The target is a carrier domain of the Bacillus subtilis polyketide synthase PksL: SEAEQFVSQLIAEKINKPVEQVEKQVGYYQMGLNSSGLLEVVETISDKIGESLSPTLLFEHTTIAELSAFLAEEY

The starting binder is an antibody Fv: VH: QVQLVQSGAEVKKPGASVKVSCKAFGYTFTSHLLHWVRQAPGQGLEWVGWINPNNGETNYAQKFQGRVTMTRDTSISTAYMELSRLRSDDTAVYYCAREIRPSRKRPLRGYWGQGTMVTVSS VL: DIQMTQSPSSVSASVGDRVTIACRASQSIRKYLNWYQQRPGKAPQLLIYAASKLLSGVPSRFSGSGSGTDFTLTINSLQPEDFATYYCQQYFTATHTFGGGTKLEIK

This is the structural model for those sequences.
Amino acid sequence: SEAEQFVSQLIAEKINKPVEQVEKQVGYYQMGLNSSGLLEVVETISDKIGESLSPTLLFEHTTIAELSAFLAEEY
Amino acid sequence: QVQLVQSGAEVKKPGASVKVSCKAFGYTFTSHLLHWVRQAPGQGLEWVGWINPNNGETNYAQKFQGRVTMTRDTSISTAYMELSRLRSDDTAVYYCAREIRPSRKRPLRGYWGQGTMVTVSS
Amino acid sequence: DIQMTQSPSSVSASVGDRVTIACRASQSIRKYLNWYQQRPGKAPQLLIYAASKLLSGVPSRFSGSGSGTDFTLTINSLQPEDFATYYCQQYFTATHTFGGGTKLEIK
Repeated sequence: SEAEQFVSQLIAEKINKPVEQVEKQVGYYQMGLNSSGLLEVVETISDKIGESLSPTLLFEHTTIAELSAFLAEEY
Repeated sequence: QVQLVQSGAEVKKPGASVKVSCKAFGYTFTSHLLHWVRQAPGQGLEWVGWINPNNGETNYAQKFQGRVTMTRDTSISTAYMELSRLRSDDTAVYYCAREIRPSRKRPLRGYWGQGTMVTVSS
Repeated sequence: DIQMTQSPSSVSASVGDRVTIACRASQSIRKYLNWYQQRPGKAPQLLIYAASKLLSGVPSRFSGSGSGTDFTLTINSLQPEDFATYYCQQYFTATHTFGGGTKLEIK
């Protein structure tokens, strides 16, 4: 989906890996994303959708698949 | 309509434990973090922690580490907060509250339970 | 944990007055700040999120401003129903923190 492609690319950039190697069912910590990277992801998504999302969003949706499904439903 | 309904008031002696429940209605229970916040009589709000009902993960304020346990039962859409080794200064109203989720599709609303008074006295 | 300091701890004001309540964070929380109103005997009610965004149904006389470490809640043209205690709360980190509260008394 567009949401999944967007989130996958964003995460790939933050962990400095090709988007093809990004696993959509794996938690962000296991992929090597740290707290500051998580915040940057939230802020980039917020800018894209024009709404201020909570930093805890990524605790509620711990994988790319989960976050993408949420974003597609809401935005 | 989203609603959080808490268990009734409790009176406990020092050293005992208390378990407060919070039953969720009107939304998918596992979709939002659930916070616990307390307020001693005449005092301000104090954040206790949150639980992710989907996976059971918790995060507690440092002050409560080792004394608080938050759990949930997804089959009945209910979260629990247990506080052990009670002291008189744990006397407070305990609230559950759903994490806020801003959305362009729907107006943002905050949802809190009605509060549960826990009194600790000898 | 990020410490949140509110001032003043209480204020008395008349209907029609403009009231400003301050909230200071011990480190930058960017714009991740909520404001709550709590009337006596009731659960807190969220008024403002993201420092300045009003919830639906909150009267426009309420406004929030600030970013980083210094934040304000302003009530223009105070009404009798605004008698309450107001709390700021940061949600920048996973461990949330409330300010100590500001009690607003109407005279």

The site centers on the target stretch from G50 to T62, which offers hydrophobic surfaces at P55 and F59, hydroxyls at S54 and T56, and acids at E51 and E60. Flanking helices contribute L39, E43, F70 and E74. Antibody residues are marked VH or VL, unmarked residues belong to the target, and numbering is sequential along each chain. Every structure, gain, loss and tie described here is a computational estimate, not a measurement.

What happens when R goes to T at VH position 101, R to K at VL position 30, and Y to I at VL position 32?

Prediction: The variant comes out behind, so the starting design remains the current lead. Originally, VH R101 forms a salt bridge with E60 and rests against F70, while both VL residues engage L39 and E43. Disrupting these contacts may be costly, but the variant cannot be placed reliably on the target.

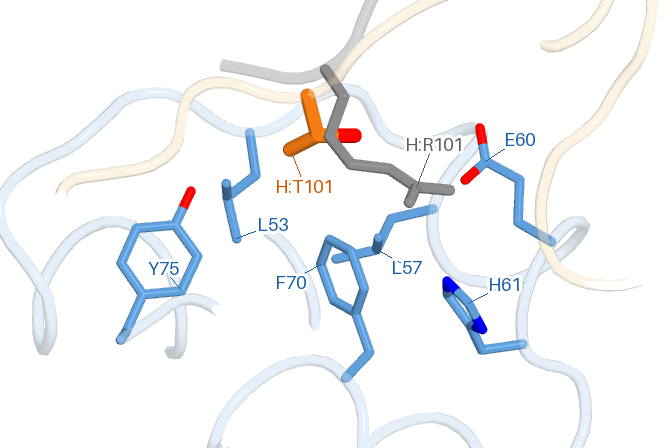
R to T at VH position 101 near E60 and F70, with the old side chain gray, the new one orange and target residues blue. In every panel, a dashed line is a polar contact in that particular model; the description keeps to bonds found in a majority of the models.

How does H to Y at VH position 32 fare alongside F to V at VL position 92?

Prediction: Modelled binding is much stronger, and both substitutions carry forward. Either ring at VH 32 only grazes E60, and either side chain at VL 92 meets L39. VH E99 even loses its hydrogen bond to S54, so the contacts do not explain this large gain.

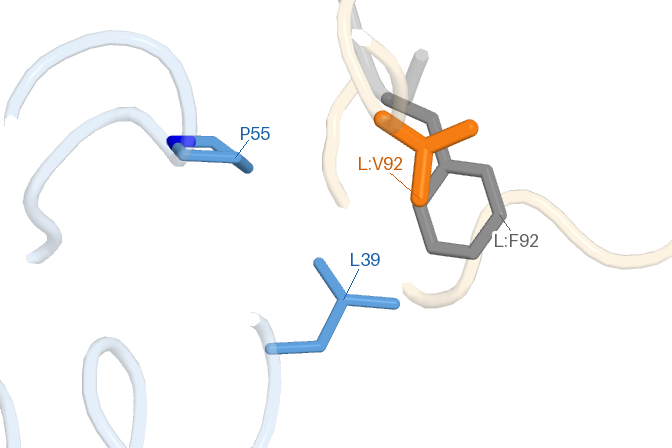
F to V at VL position 92, beside L39 and P55.

What about R to Q at VH position 101, R to S at VL position 30, and K to T at VL position 53?

Prediction: This step is predicted to be advantageous and becomes the current lead. In CDR-H3, VH Q101 trades the salt bridge for hydrogen bonds to E60 and the S54 backbone, while VH S31 and VH Y32 settle against F70. VL S30 gives up the E43 salt bridge, and VL T53 leaves S52. An amide that both donates and accepts hydrogen bonds may suit the site's center, though no single substitution can be credited.

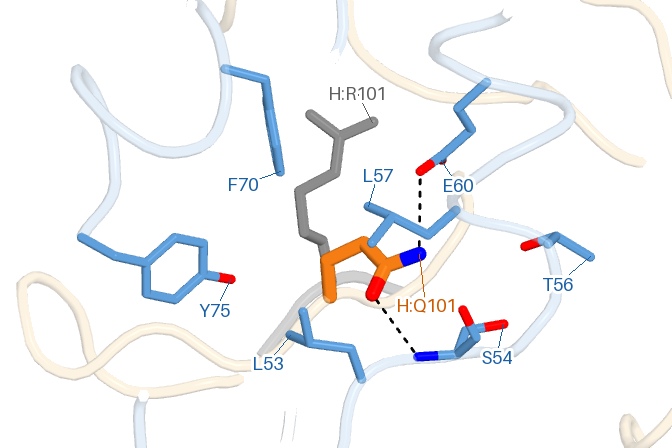
R to Q at VH position 101, among S54, E60 and F70.

In CDR-L3, what follows from Y to S at VL position 91 with V to L at VL position 92?

Prediction: The pair is tolerated but not kept. Serine gives up most of the ring's contact with S54 and P55, while the longer leucine reaches L39, from which valine has drifted. Together with new VL hydrogen bonds to S52, that may offset the loss.

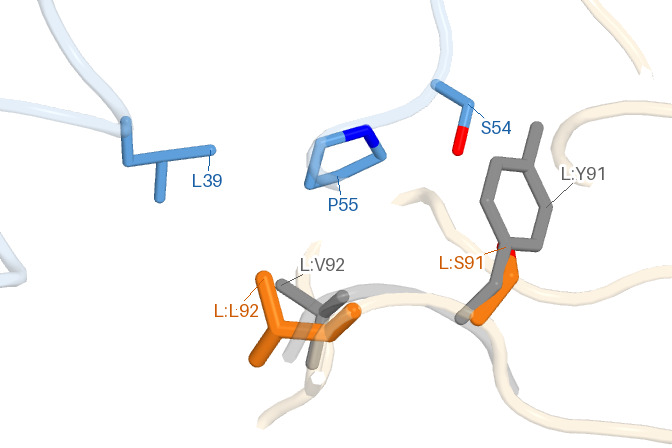
Y to S at VL position 91 and V to L at VL position 92, near L39, S54 and P55.

Where do Y to R at VH position 32, I to V at VH position 100, and V to F at VL position 92 leave the design?

Prediction: It comes out about level, and the current lead stands. VH R32 exchanges contact with F70 for a salt bridge to E60, VH V100 makes no lasting contact, and VL F92 reaches L39. The gains and losses appear to cancel.

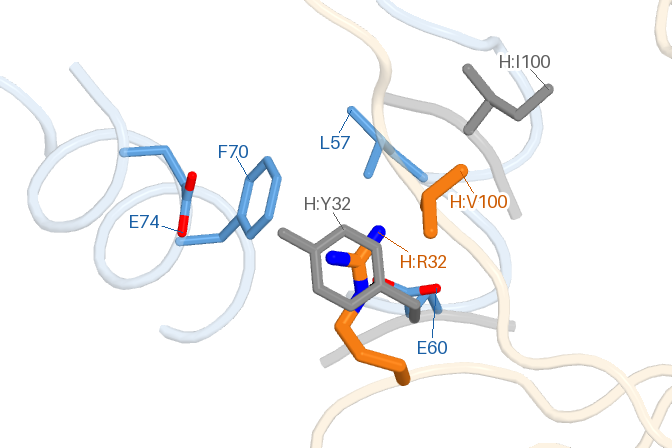
Y to R at VH position 32 and I to V at VH position 100, with E60 and F70.

What does K to Q at VL position 31 do?

Prediction: Computed binding hardly moves, and lysine stays. It has no stable partner on the target, and glutamine merely brushes S52, suggesting that charge matters little at this CDR-L1 position.

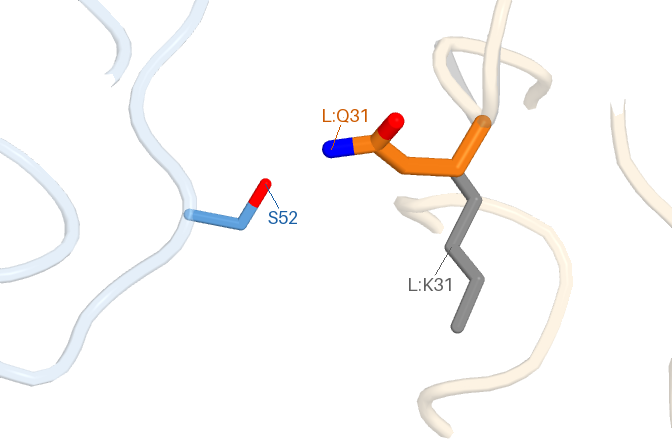
K to Q at VL position 31, near S52.

What if Y returns to H at VH position 32 and V to F at VL position 92?

Prediction: The double reversal is tolerated, though not adopted. VH H32 leans on E60 instead of F70, and VL F92 meets L39. The opposite swap gives a large gain in the starting design, so its value apparently depends on the surrounding sequence.

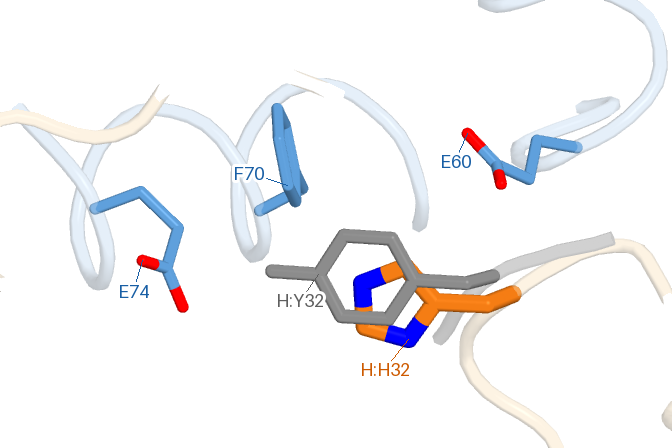
Y to H at VH position 32, with E60, F70 and E74.

How does the design respond to E to T at VH position 57 and E to H at VH position 99?

Prediction: The effect is neutral, and neither is retained. VH 57 loses only a faint contact with T62. VH H99 preserves hydrogen bonds to S54 and T56 while removing a negative charge beside E60. Any relief may be offset as VH L33 slips off T56 and F59.

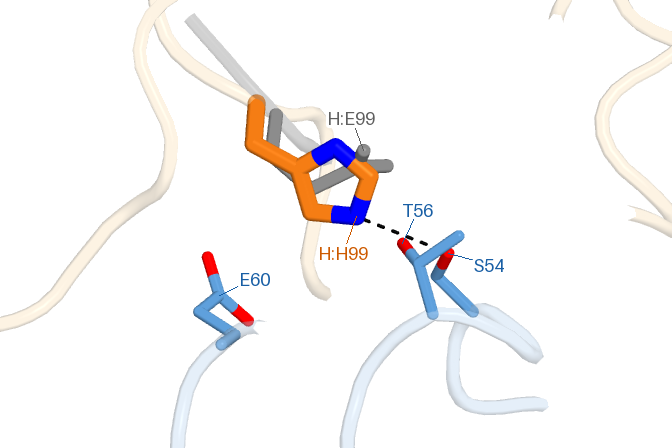
E to H at VH position 99, beside S54, T56 and E60.

What does V to F at VL position 92 do alone?

Prediction: Modelled binding is weaker, so valine stays. Phenylalanine gains contact with L39, but VH L33 loses F59. The bulky ring may shift the fit, a cost that accompanying substitutions could mask in the earlier steps.

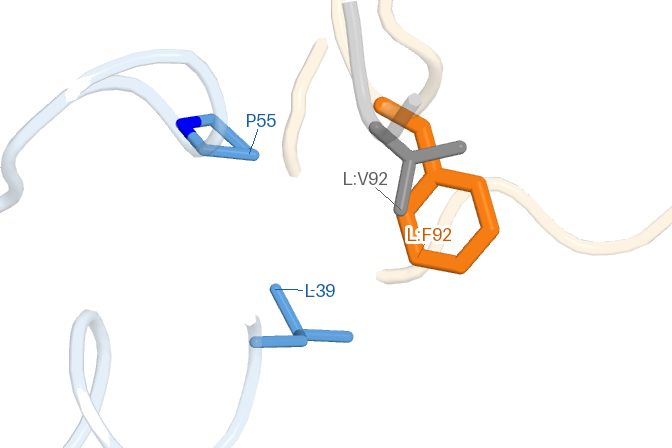
V to F at VL position 92, next to L39 and P55.

What comes of N to H at VH position 54 with P to F at VH position 102?

Prediction: The pair is predicted to be damaging and is dropped. VH H54 gains a hydrogen bond to E66. However, VH P102 nestles against E51, S52 and L53 and hydrogen-bonds through its backbone to Y75, whereas phenylalanine only skims them. Proline's compact, rigid ring may shape CDR-H3 for this surface, though its role is not isolated.

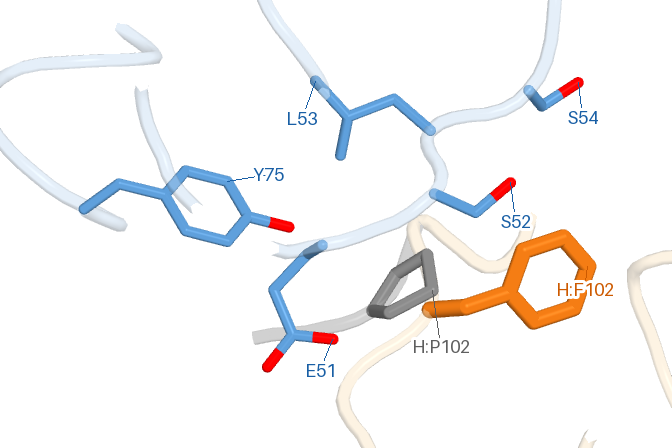
P to F at VH position 102, among E51, S52, L53 and Y75.

And V to L at VL position 92 by itself?

Prediction: Leucine is tolerated, leaving the current lead unchanged. It reaches L39 as phenylalanine does, but without costing VH L33 its contact with F59. Touching L39 from here seems to bring little in itself.

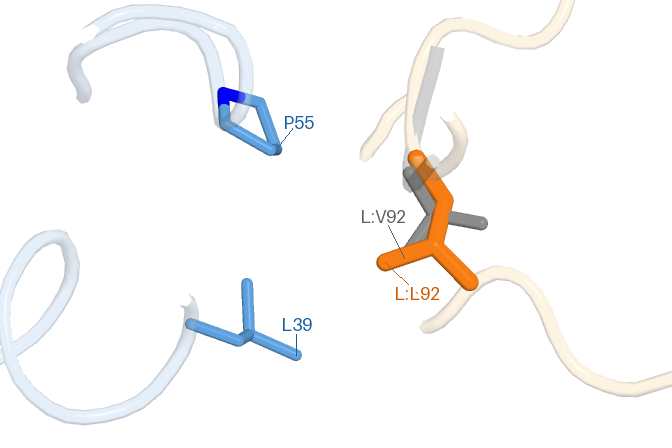
V to L at VL position 92, with L39 and P55.

How does Y to I at VH position 32 turn out?

Prediction: It comes out behind, and tyrosine remains. Isoleucine loses F70, and neighboring VH S31 loses both F70 and its backbone hydrogen bond to H61. The tolerated histidine and arginine variants, which carry other substitutions, share these losses but engage E60. Isoleucine scarcely reaches E60 and may lack that compensation.

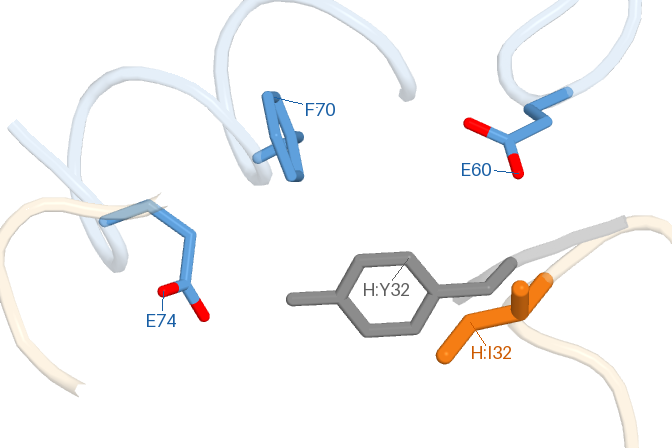
Y to I at VH position 32, near E60 and F70.

What is the effect of Y to S at VL position 91 alone?

Prediction: Computed binding is weaker, and the substitution is discarded. Small serine cannot cover S54 and P55 as the ring does. New VL hydrogen bonds to S52 appear here too, suggesting that the earlier tie depends on leucine at VL 92.

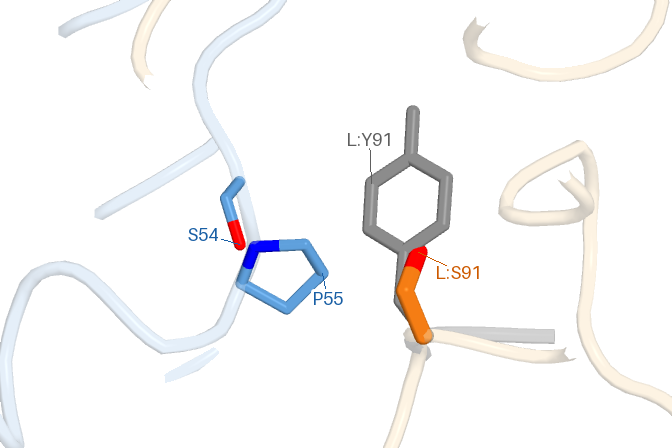
Y to S at VL position 91, beside S54 and P55.

What happens with R to K at VH position 104?

Prediction: Lysine comes out slightly ahead and joins the current lead. Arginine hydrogen-bonds to the I49 and G50 backbones and forms a salt bridge with E51. Lysine still lies against E51 but bonds to it through its own backbone. These contacts do not readily explain the small gain.

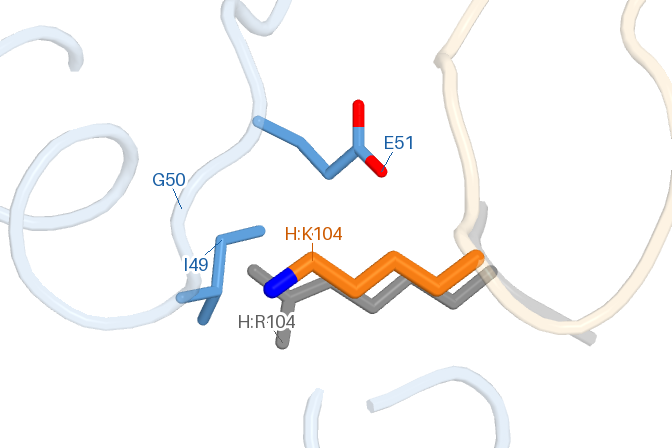
R to K at VH position 104, with I49, G50 and E51.

How does F to S at VH position 29 fare?

Prediction: The result is a tie, and phenylalanine is kept. Neither residue holds a contact with the target from this CDR-H1 position, and the shifts elsewhere seem to balance.

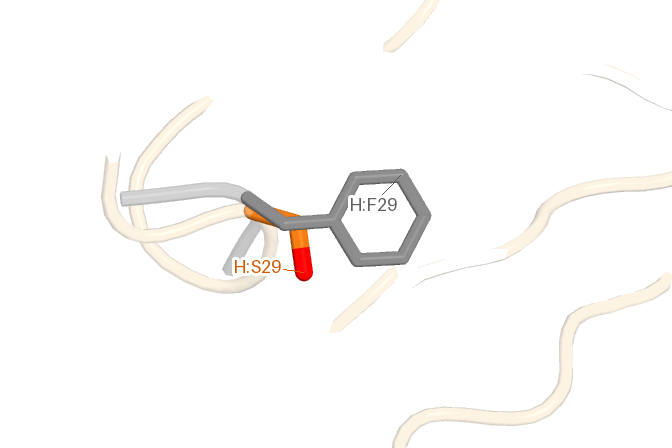
F to S at VH position 29, with no target residue near enough to draw.

What results from K to R at VH position 104 plus A to N at VL position 50?

Prediction: Modelled binding is weaker, so neither carries forward. Arginine regains its E51 salt bridge, and VL N50 hydrogen-bonds to S52, which alanine only grazes, but VL Y32 loses L39. Undoing lysine's slight advantage may explain part of the decline.

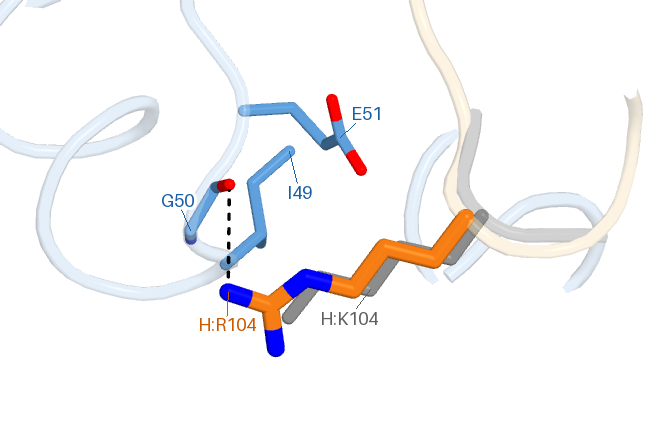
K to R at VH position 104, near I49, G50 and E51.

The best design overall comes out far ahead of the start in the prediction. It carries VH Y32, VH Q101, VH K104, VL S30, VL T53 and VL V92: VH: QVQLVQSGAEVKKPGASVKVSCKAFGYTFTSYLLHWVRQAPGQGLEWVGWINPNNGETNYAQKFQGRVTMTRDTSISTAYMELSRLRSDDTAVYYCAREIQPSKKRPLRGYWGQGTMVTVSS VL: DIQMTQSPSSVSASVGDRVTIACRASQSISKYLNWYQQRPGKAPQLLIYAASTLLSGVPSRFSGSGSGTDFTLTINSLQPEDFATYYCQQYVTATHTFGGGTKLEIK

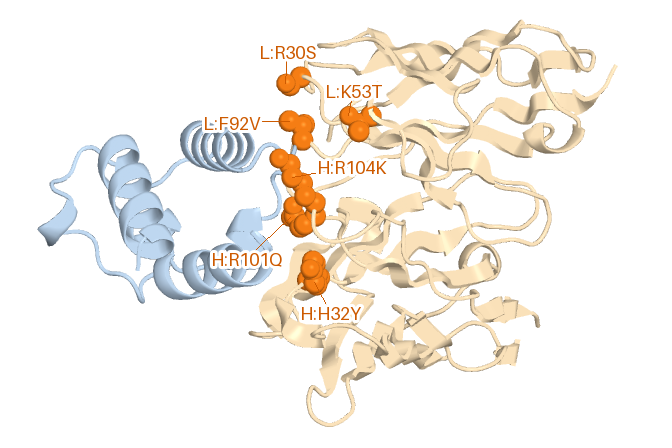
The final complex, with the target pale blue, the binder pale orange and side chains that differ from the start as orange spheres.

For this target, the predictions favor a CDR-H3 that closely follows the stretch from E51 to E60: an amide at VH 101 linking S54 and E60, and a compact proline at VH 102, though both are judged only in combinations. Lysine is slightly preferred at VH 104, while VH K105 and VH R106 face acidic E74. Aromatic rings suit VH 32, against F70, and VL 91, against S54 and P55, with valine or leucine at VL 92. VH L33, VH W50 and VL A94 supply hydrophobic cover for F59, and VL Y32 connects L39, E43 and P55.

The predictions discourage isoleucine at VH 32, serine at VL 91 and phenylalanine at VL 92 as lone substitutions, and possibly bulk at VH 102. Although the site is acidic, extra salt bridges and peripheral hydrogen bonds bring no dependable gain in predicted binding.